The target is a class I SAM-dependent methyltransferase from Enterobacterales, or possibly one domain of it. Its site is largely loops, bordered by strands and a little helix, and our binder is a three-helix miniprotein of 74 residues. Every structure and binding effect here is computed, and none is measured.

Target sequence: MRLFTNNGVGMRDIEQTPEIFWESHYDAMSPISNGIPGKIVVRFSEGLIPGKALELGCGRGDDAVWLAQQGWQVTAVDLSYRAIEYAAANASRSGVNINFERHDLTQTFPSGEFDLIVASFLESPLEFDRAPLFRAAFGHLAPGGLLLITSHGKVPNWSKHVRPFLPASEVLASLGPLPQGWEVQFCDEVSRVMTGPEGQQDEVSDAVVALKRA

Starting binder: NKEVEEIFEKLKKLFEKNVEDGSINTDSPLVGEIIEEYAEALKKKLKEKGVTDEEVLKKKAEKLREELKDLLSN

Predicted starting complex, target first:
Amino acid sequence: MRLFTNNGVGMRDIEQTPEIFWESHYDAMSPISNGIPGKIVVRFSEGLIPGKALELGCGRGDDAVWLAQQGWQVTAVDLSYRAIEYAAANASRSGVNINFERHDLTQTFPSGEFDLIVASFLESPLEFDRAPLFRAAFGHLAPGGLLLITSHGKVPNWSKHVRPFLPASEVLASLGPLPQGWEVQFCDEVSRVMTGPEGQQDEVSDAVVALKRA
Amino acid sequence: NKEVEEIFEKLKKLFEKNVEDGSINTDSPLVGEIIEEYAEALKKKLKEKGVTDEEVLKKKAEKLREELKDLLSN
């Protein structure tokens, strides 16, 4: 049964499990997505030779579908059955084959070894410590592989929804010491200018951490 | 009214440009909050043009929300 929300943002003022929260979130969204991949995923993957890719928190599947279109053998996971249902339909409509798995990444992690692991905006308004799951990902990254973590950064100053964020350096620090032979390929904010409804312009950013396994 | 429709379409086109150039990341959990900023701006702009009927303002804001959500869906 679907609960009513006043603005469609979700039920953050009501006590919820992560499962109920995210199912309601995706239930309120259109099942069809425009298929546009995130710019960070494109930037950091387009120079790689496609192999096996894992997306952690695939949502409606835009990044996963794009990676599959580029030749990656994609496994895509999400906590929400509804997200996976939408993503599978979007993959089918795009003519690509993706292995979808349902995981609560605080409890389980997909098996296998991957040449690319992507977590784009794997974040929650609910309590969610993601450092252990990213450390688990260390054991699933193949030699020569890339782990790409994208988090929201600075919101524009014209938005009344100002929220604190962790800079990329703090995201990296939260992972603890890197395993032997790993290197930080990128750890910084990637900025863009967003225009508000009154024509206001301000920078927004994504906090990006890219780790390479030798 | 023509002026109301011009304001509505201007906001919609501005949001669409942000989506197309990647300024609004459609994967971000904050996209709903940005849509609300646009909906509130519409109501403010209509009030400045003399639209004072709260039910008309509410209906136009909801229509904008739906059309902006549609832009995220193709």
């Amino acid at each position: 049964m679907r609960l009513f929300t006043n603005n469609g943002v979700g039920m953050r003022d009501i006590e919820q499990t992560p499962e109920i929260f995210w199912e309601s979130h995706y239930d309120a969204m259109s099942p069809i997505s425009n298929g546009i991949p995130g710019k960070i995923v494109v930037r950091f993957s387009e120079g790689l030779i496609p192999g096996k890719a894992l997306e952690l928190g695939c949502g409606r599947g835009d990044d996963a579908v794009w990676l599959a279109q580029q030749g990656w053998q994609v496994t895509a996971v999400d906590l929400s059955y509804r997200a996976i249902e939408y993503a599978a339909a979007n993959a089918s409509r795009s003519g690509v084959n993706i292995n979808f798995e349902r995981h609560d990444l605080t409890q389980t992690f997909p098996s296998g070894e991957f040449d690319l692991i992507v977590a784009s905006f794997l974040e929650s308004p609910l309590e969610f410590d993601r450092a252990p799951l990213f450390r688990a990902a260390f054991g699933h990254l193949a030699p020569g592989g890339l782990l790409l973590i994208t988090s929201h950064g600075k919101v524009p100053n014209w938005s009344k929804h100002v929220r604190p964020f962790l800079p990329a350096s703090e995201v990296l620090a939260s992972l603890g010491p890197l395993p032997q032979g790993w290197e930080v390929q990128f750890c910084d904010e990637v900025s863009r200018v967003m225009t508000g409804p009154e024509g206001q312009q301000d920078e927004v950013s994504d906090a990006v951490v890219a780790l390479k396994r030798a | 009214n023509k002026e109301v429709e011009e304001i509505f379409e201007k906001l919609k086109k501005l949001f669409e440009k942000n989506v197309e150039d990647g300024s609004i990341n459609t994967d971000s959990p904050l996209v709903g909050e940005i849509i609300e900023e646009y909906a509130e701006a519409l109501k403010k702009k209509l009030k400045e043009k003399g639209v004072t009927d709260e039910e008309v303002l509410k209906k136009k804001a909801e229509k904008l929300r739906e059309e902006l959500k549609d832009l995220l869906s193709n």

At the outset, the binder's first helix lies against target Thr195 and Pro197, and the following loop reaches Phe121 and Met194. Its second helix runs along target Trp158 to Arg163 and on to Glu198, while its tail meets Ser30 to Asn34. This design is our first baseline, the best so far, on which each mutant is built.

Suppose we change binder Leu71 to Phe: does it bind better or worse? Far worse, by prediction. Leu71, in the third helix, only grazes target Asn34, and the mutant has no reliable pose. So slight a contact cannot explain the loss.

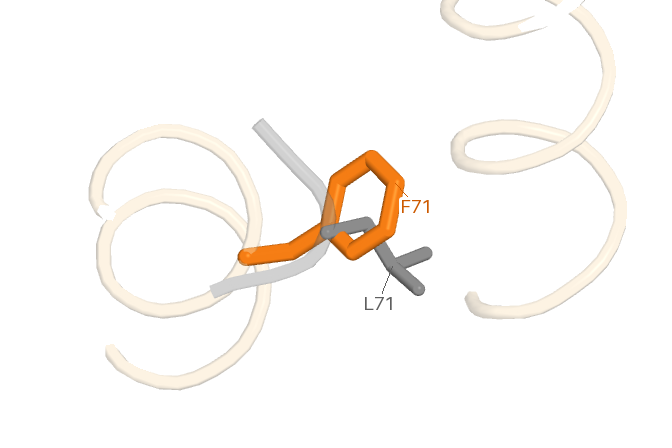
Leu71 to Phe, with no target residue near enough to draw; close-ups show old side chains gray, new ones orange and target residues blue. The close-ups each come from a single predicted structure, whose polar contacts are dashed; the text counts only contacts that most of the models share.

Does Glu37 to Ala make the association less stable? Yes, stability is predicted to fall. From the second helix, Glu37 hydrogen-bonds to target Ser159 and the Lys160 backbone. Alanine merely rests against target Trp158, suggesting that this loop wants a polar partner.

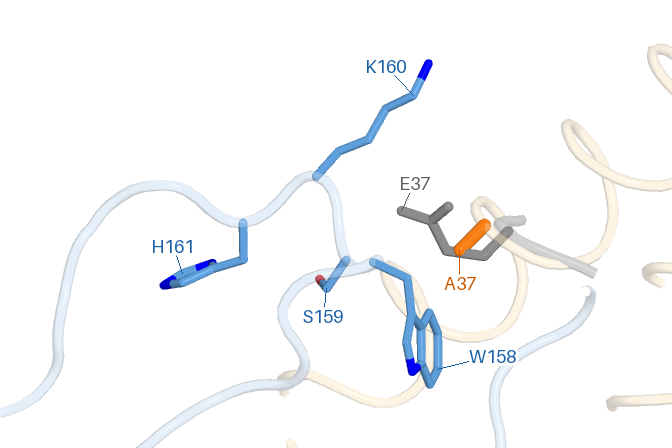
Glu37 to Ala beside target Trp158, Ser159, Lys160 and His161.

Is Tyr38 to Arg, together with Ser73 to Asn, favourable? No, it is computed to be highly unfavourable. Tyr38 in the second helix hydrogen-bonds to the target's Thr195 backbone, and Ser73 in the tail to target Ser30 and the Ile32 backbone. The mutant cannot be placed with confidence, and either change could be responsible.

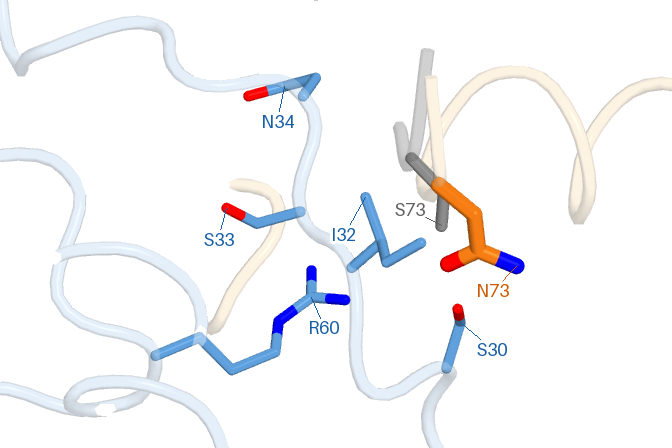
Ser73 to Asn near target Ser30, Ile32 and Asn34.

Does the Thr26 to Lys mutant bind more tightly? Yes, the prediction is tighter binding. In the binder's loop, threonine hardly reaches target Asn34 and Asp62. The longer, positive lysine forms a salt bridge with Asp62 and hydrogen-bonds to Ser33 and Asn34, probably outweighing the hydrogen bonds lost at the binder's tail. This becomes the baseline.

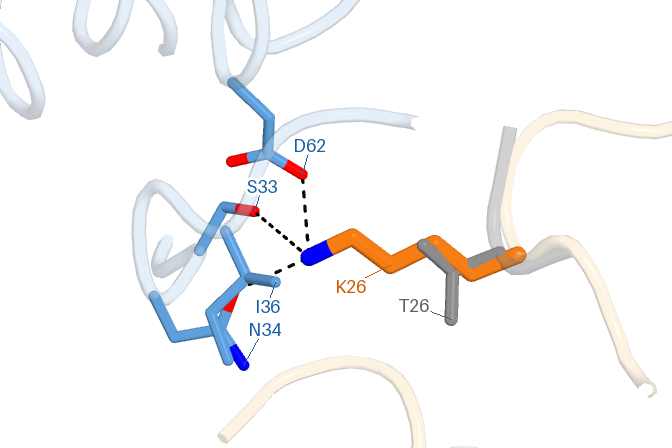
Thr26 to Lys with target Ser33, Asn34, Ile36 and Asp62.

Is the Leu30 to Val mutant a weaker or stronger partner? Weaker, the modelling suggests. Leu30, early in the second helix, nestles against target His152, Val155 and Arg163. The shorter valine loses His152, and binder Pro29 leaves target Phe121, so the patch is probably underfilled. We keep leucine.

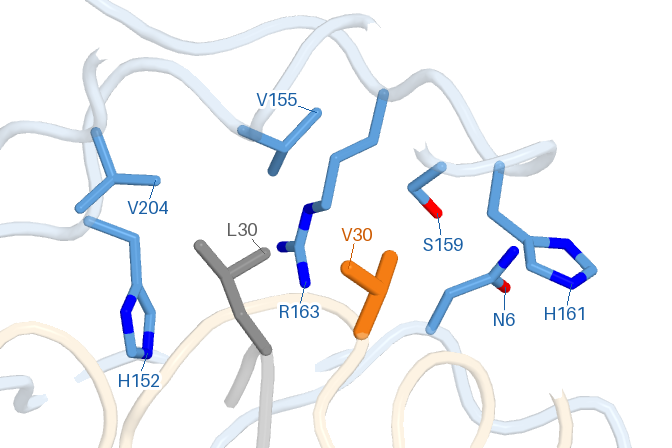
Leu30 to Val among target His152, Val155 and Arg163.

Would Glu33 to Tyr bind better or worse? Predicted binding drops sharply. Glu33, in the second helix, forms a salt bridge with target Arg163. Tyrosine stays against target His161 and hydrogen-bonds to the Arg2 backbone, but that apparently cannot replace the charge pair.

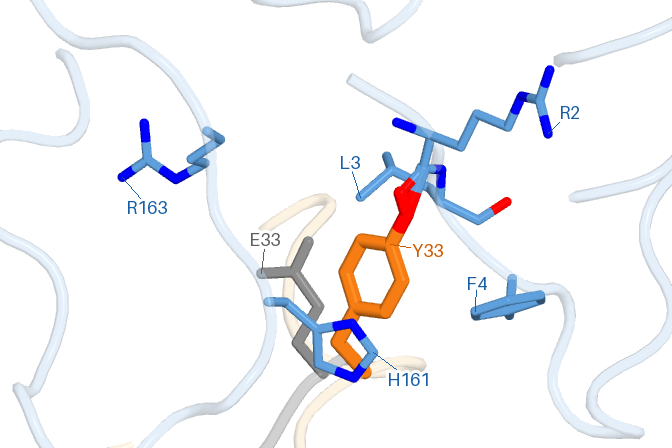
Glu33 to Tyr with target Arg2, His161 and Arg163.

Do Asp21 to Glu and Tyr38 to Phe together destabilize the complex? Yes, it is modelled as less stable. Residue 21, in the first helix, keeps its backbone hydrogen bond to target Lys39. Phe38 still covers target Gly196 and Pro197 but has no hydroxyl for the Thr195 backbone. That is a plausible cause, though the paired changes leave it unproven.

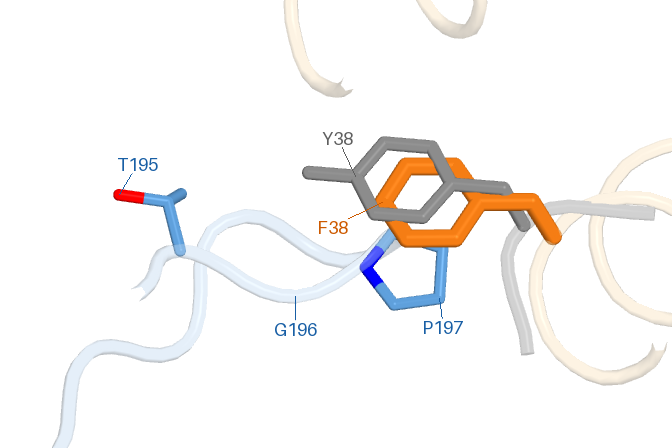
Tyr38 to Phe beside target Thr195, Gly196 and Pro197.

Is Leu11 to Ile with Glu37 to Asp a favourable move? Yes, the prediction favours it. Residue 11, in the first helix, loosens its contact with target Pro197. Asp37 keeps the hydrogen bonds to target Ser159 and Lys160 and adds one to His161, while binder Lys44 replaces Lys45 opposite target Glu198. The shorter acid may fit this loop better, but we cannot divide the credit. Both changes enter the baseline.

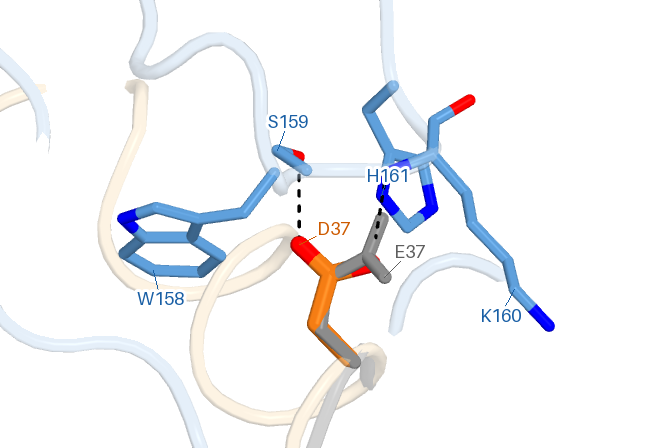
Glu37 to Asp against target Trp158, Ser159, Lys160 and His161.

Does Leu30 to Tyr with Ile34 to Met tighten binding? No, it is expected to loosen it. Tyr30 trades target Val155 for Pro125 and His152. A helical turn along, Met34 keeps target Trp158 and Met194 but loses Pro156. The whole pose shifts, perhaps because the new shapes fit less well, and the baseline stands.

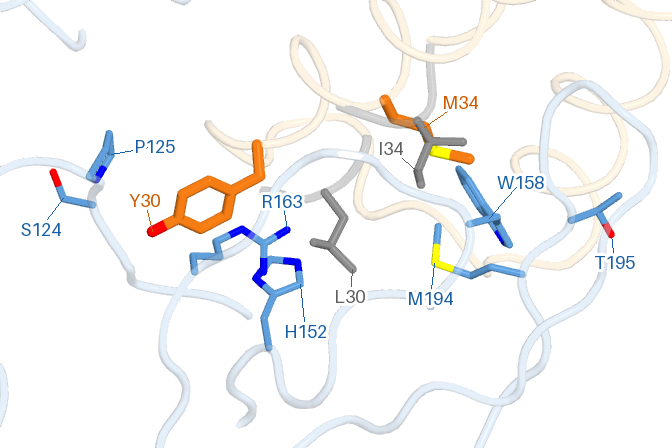
Leu30 to Tyr and Ile34 to Met near target Pro125, His152, Trp158 and Met194.

Do Pro29 to Phe and Asp37 to Glu make a weaker or stronger partner? A weaker one, by computation. The loop proline sits against target Phe121, His152 and Arg163, whereas phenylalanine moves to Trp22 and Glu123 through Pro125. Glu37 lacks the hydrogen bonds to target Lys160 and His161. Either change might carry the cost.

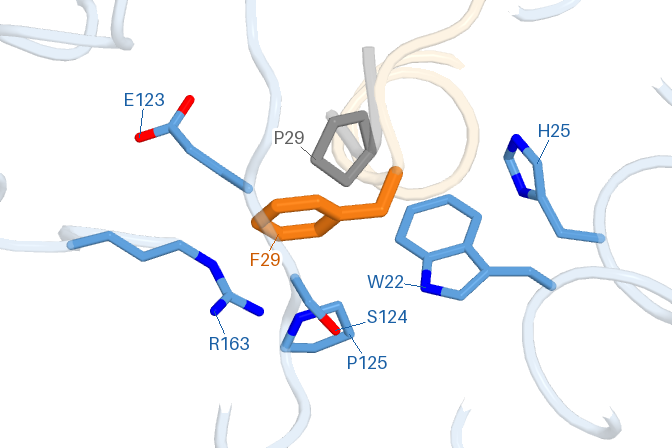
Pro29 to Phe near target Trp22, Glu123 and Pro125, with the old binder overlaid on the new pose.

Would we expect better or worse binding from Ile34 to Glu? Much worse, in the model. Isoleucine fills a hydrophobic patch made by target Pro156, Trp158 and Met194. Glutamate only brushes Met194, presumably because a charge is poorly accommodated on that greasy surface.

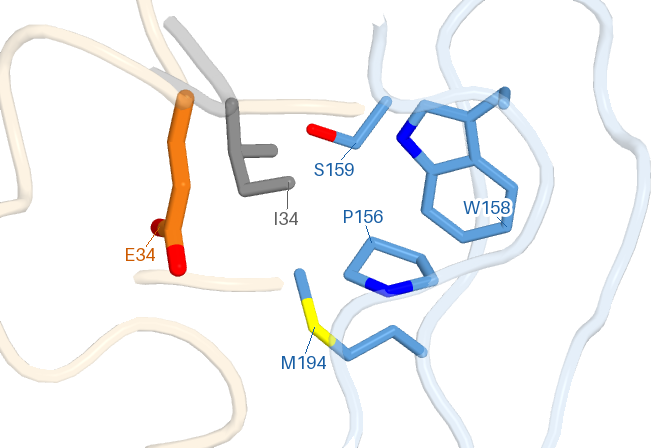
Ile34 to Glu beside target Pro156, Trp158 and Met194.

Does Leu30 to Trp make the association less stable? Yes, computed stability declines. Tryptophan hydrogen-bonds to target His152 but gives up Val155, and binder Ser28 and Pro29 come away from target Phe121. Since both smaller and larger residues fare worse, leucine's size and shape seem well matched here.

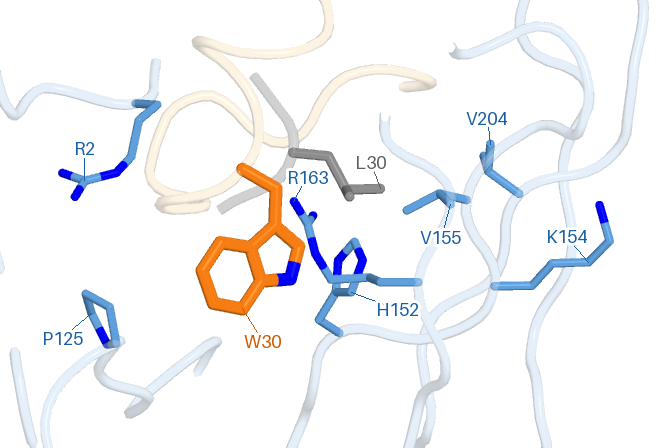
Leu30 to Trp among target His152, Val155 and Arg163.

Is Leu71 to Tyr with Ser73 to Ala favourable? No, the predicted penalty is large. Tyr71 finds no lasting target contact, and Ala73 only skims the target, losing serine's backbone hydrogen bond to Asn34. The changes are confounded, but both aromatics tried at 71 accompany large losses, perhaps by disturbing the binder's own packing.

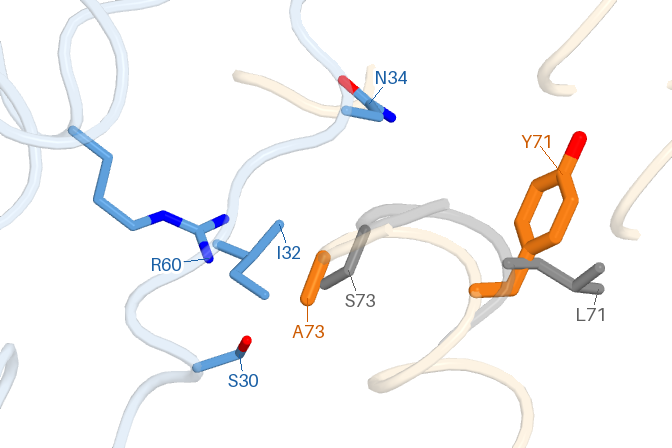
Ser73 to Ala and Leu71 to Tyr near target Ser30, Ile32, Asn34 and Arg60.

Does Lys69 to His bind more tightly? No, about as tightly, the model says. Neither side chain engages the target consistently from this spot on the third helix, which likely explains the indifference. Lysine stays.

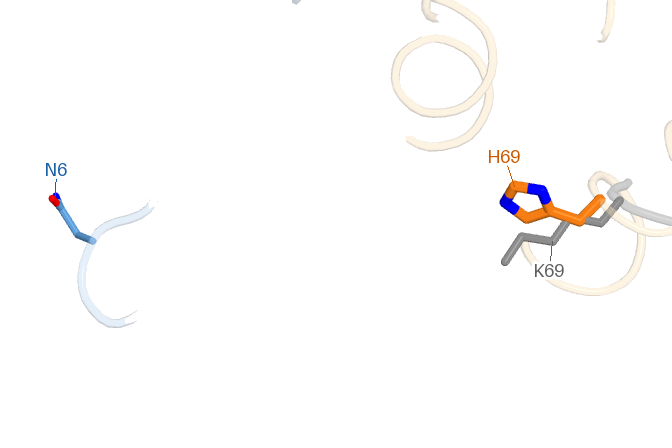
Lys69 to His with target Asn6.

Is the Ala41 to Asp mutant a weaker or stronger partner? Neither, by prediction. Aspartate preserves the second helix's contact with target Pro197 and also touches Glu198, where added contact and like-charge repulsion may cancel. We retain alanine.

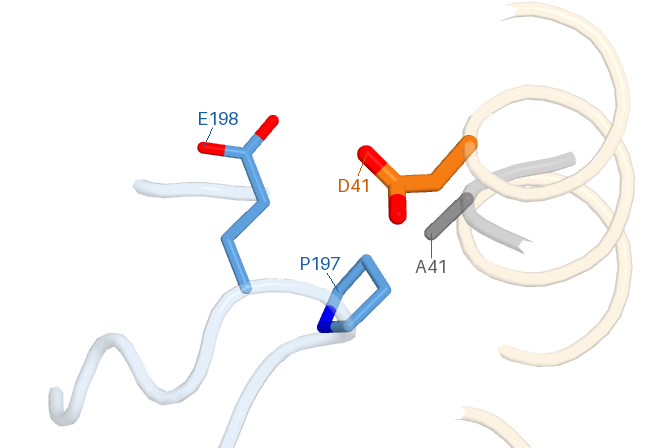
Ala41 to Asp beside target Pro197 and Glu198.

Does Asp27 to Thr bind better or worse? Worse, according to the calculation. This loop aspartate lies near target Asp62 and Asp63, and threonine removes that apparent repulsion while just grazing Phe121. The contacts do not account for the drop.

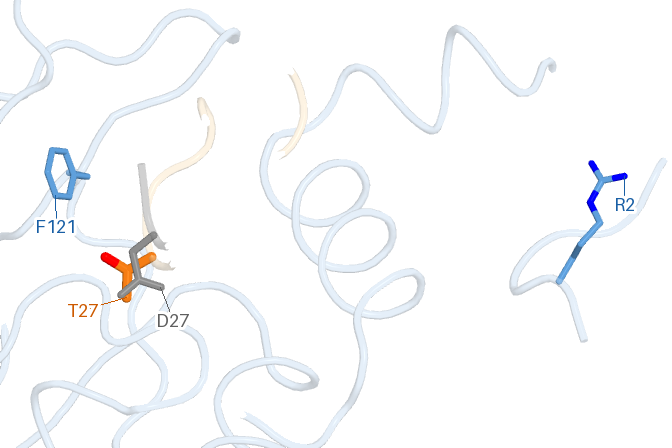
Asp27 to Thr with target Arg2 and Phe121.

Does Asn25 to Gln destabilize the association? No, it is predicted to become more stable. In the binder's loop, asparagine leans on target Phe121. Glutamine keeps that contact, adds Arg192 and hydrogen-bonds to the Lys39 backbone, probably thanks to its extra reach. This mutant becomes the baseline.

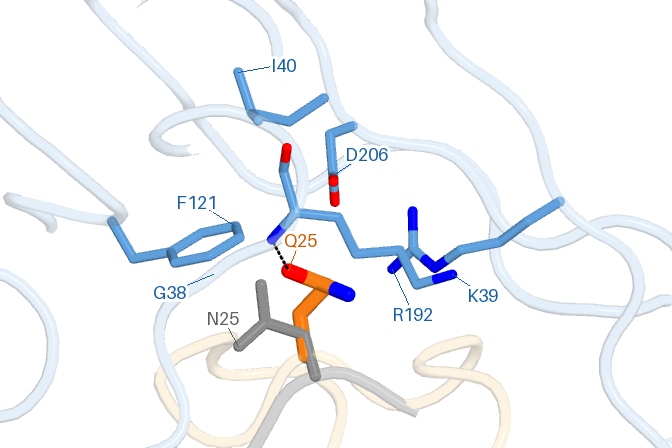
Asn25 to Gln with target Lys39, Phe121 and Arg192.

The best design overall thus carries Leu11 to Ile, Asn25 to Gln, Thr26 to Lys and Glu37 to Asp. It is predicted to bind far better than the start, with a confidently modelled interface.

Final binder: NKEVEEIFEKIKKLFEKNVEDGSIQKDSPLVGEIIEDYAEALKKKLKEKGVTDEEVLKKKAEKLREELKDLLSN

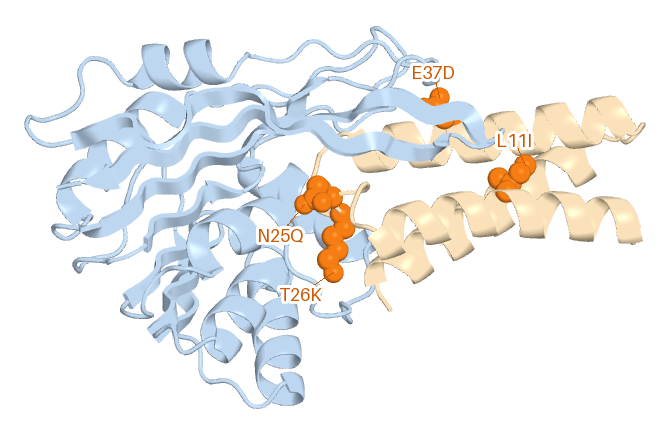
The final complex, with the target pale blue, the binder pale orange and side chains that differ from the start as orange spheres.

So what does this target want? In the binder's loop, the predictions favour long polar side chains: Gln25 reaching the target's Lys39 backbone and Lys26 pairing with its Asp62. Along the second helix, they favour aliphatic Leu30 against target Val155 and Ile34 against Trp158 and Met194, with acidic Glu33 facing Arg163 and an acid at 37 bonding to the Ser159 loop. Asp37, Pro29 and Tyr38 are favoured more tentatively, since their evidence comes from paired changes.

Positions 41 and 69 tolerate the replacements tried. The predictions argue against resizing Leu30, putting a charge at 34, stripping the acids from 27, 33 or 37, and placing an aromatic ring at 71.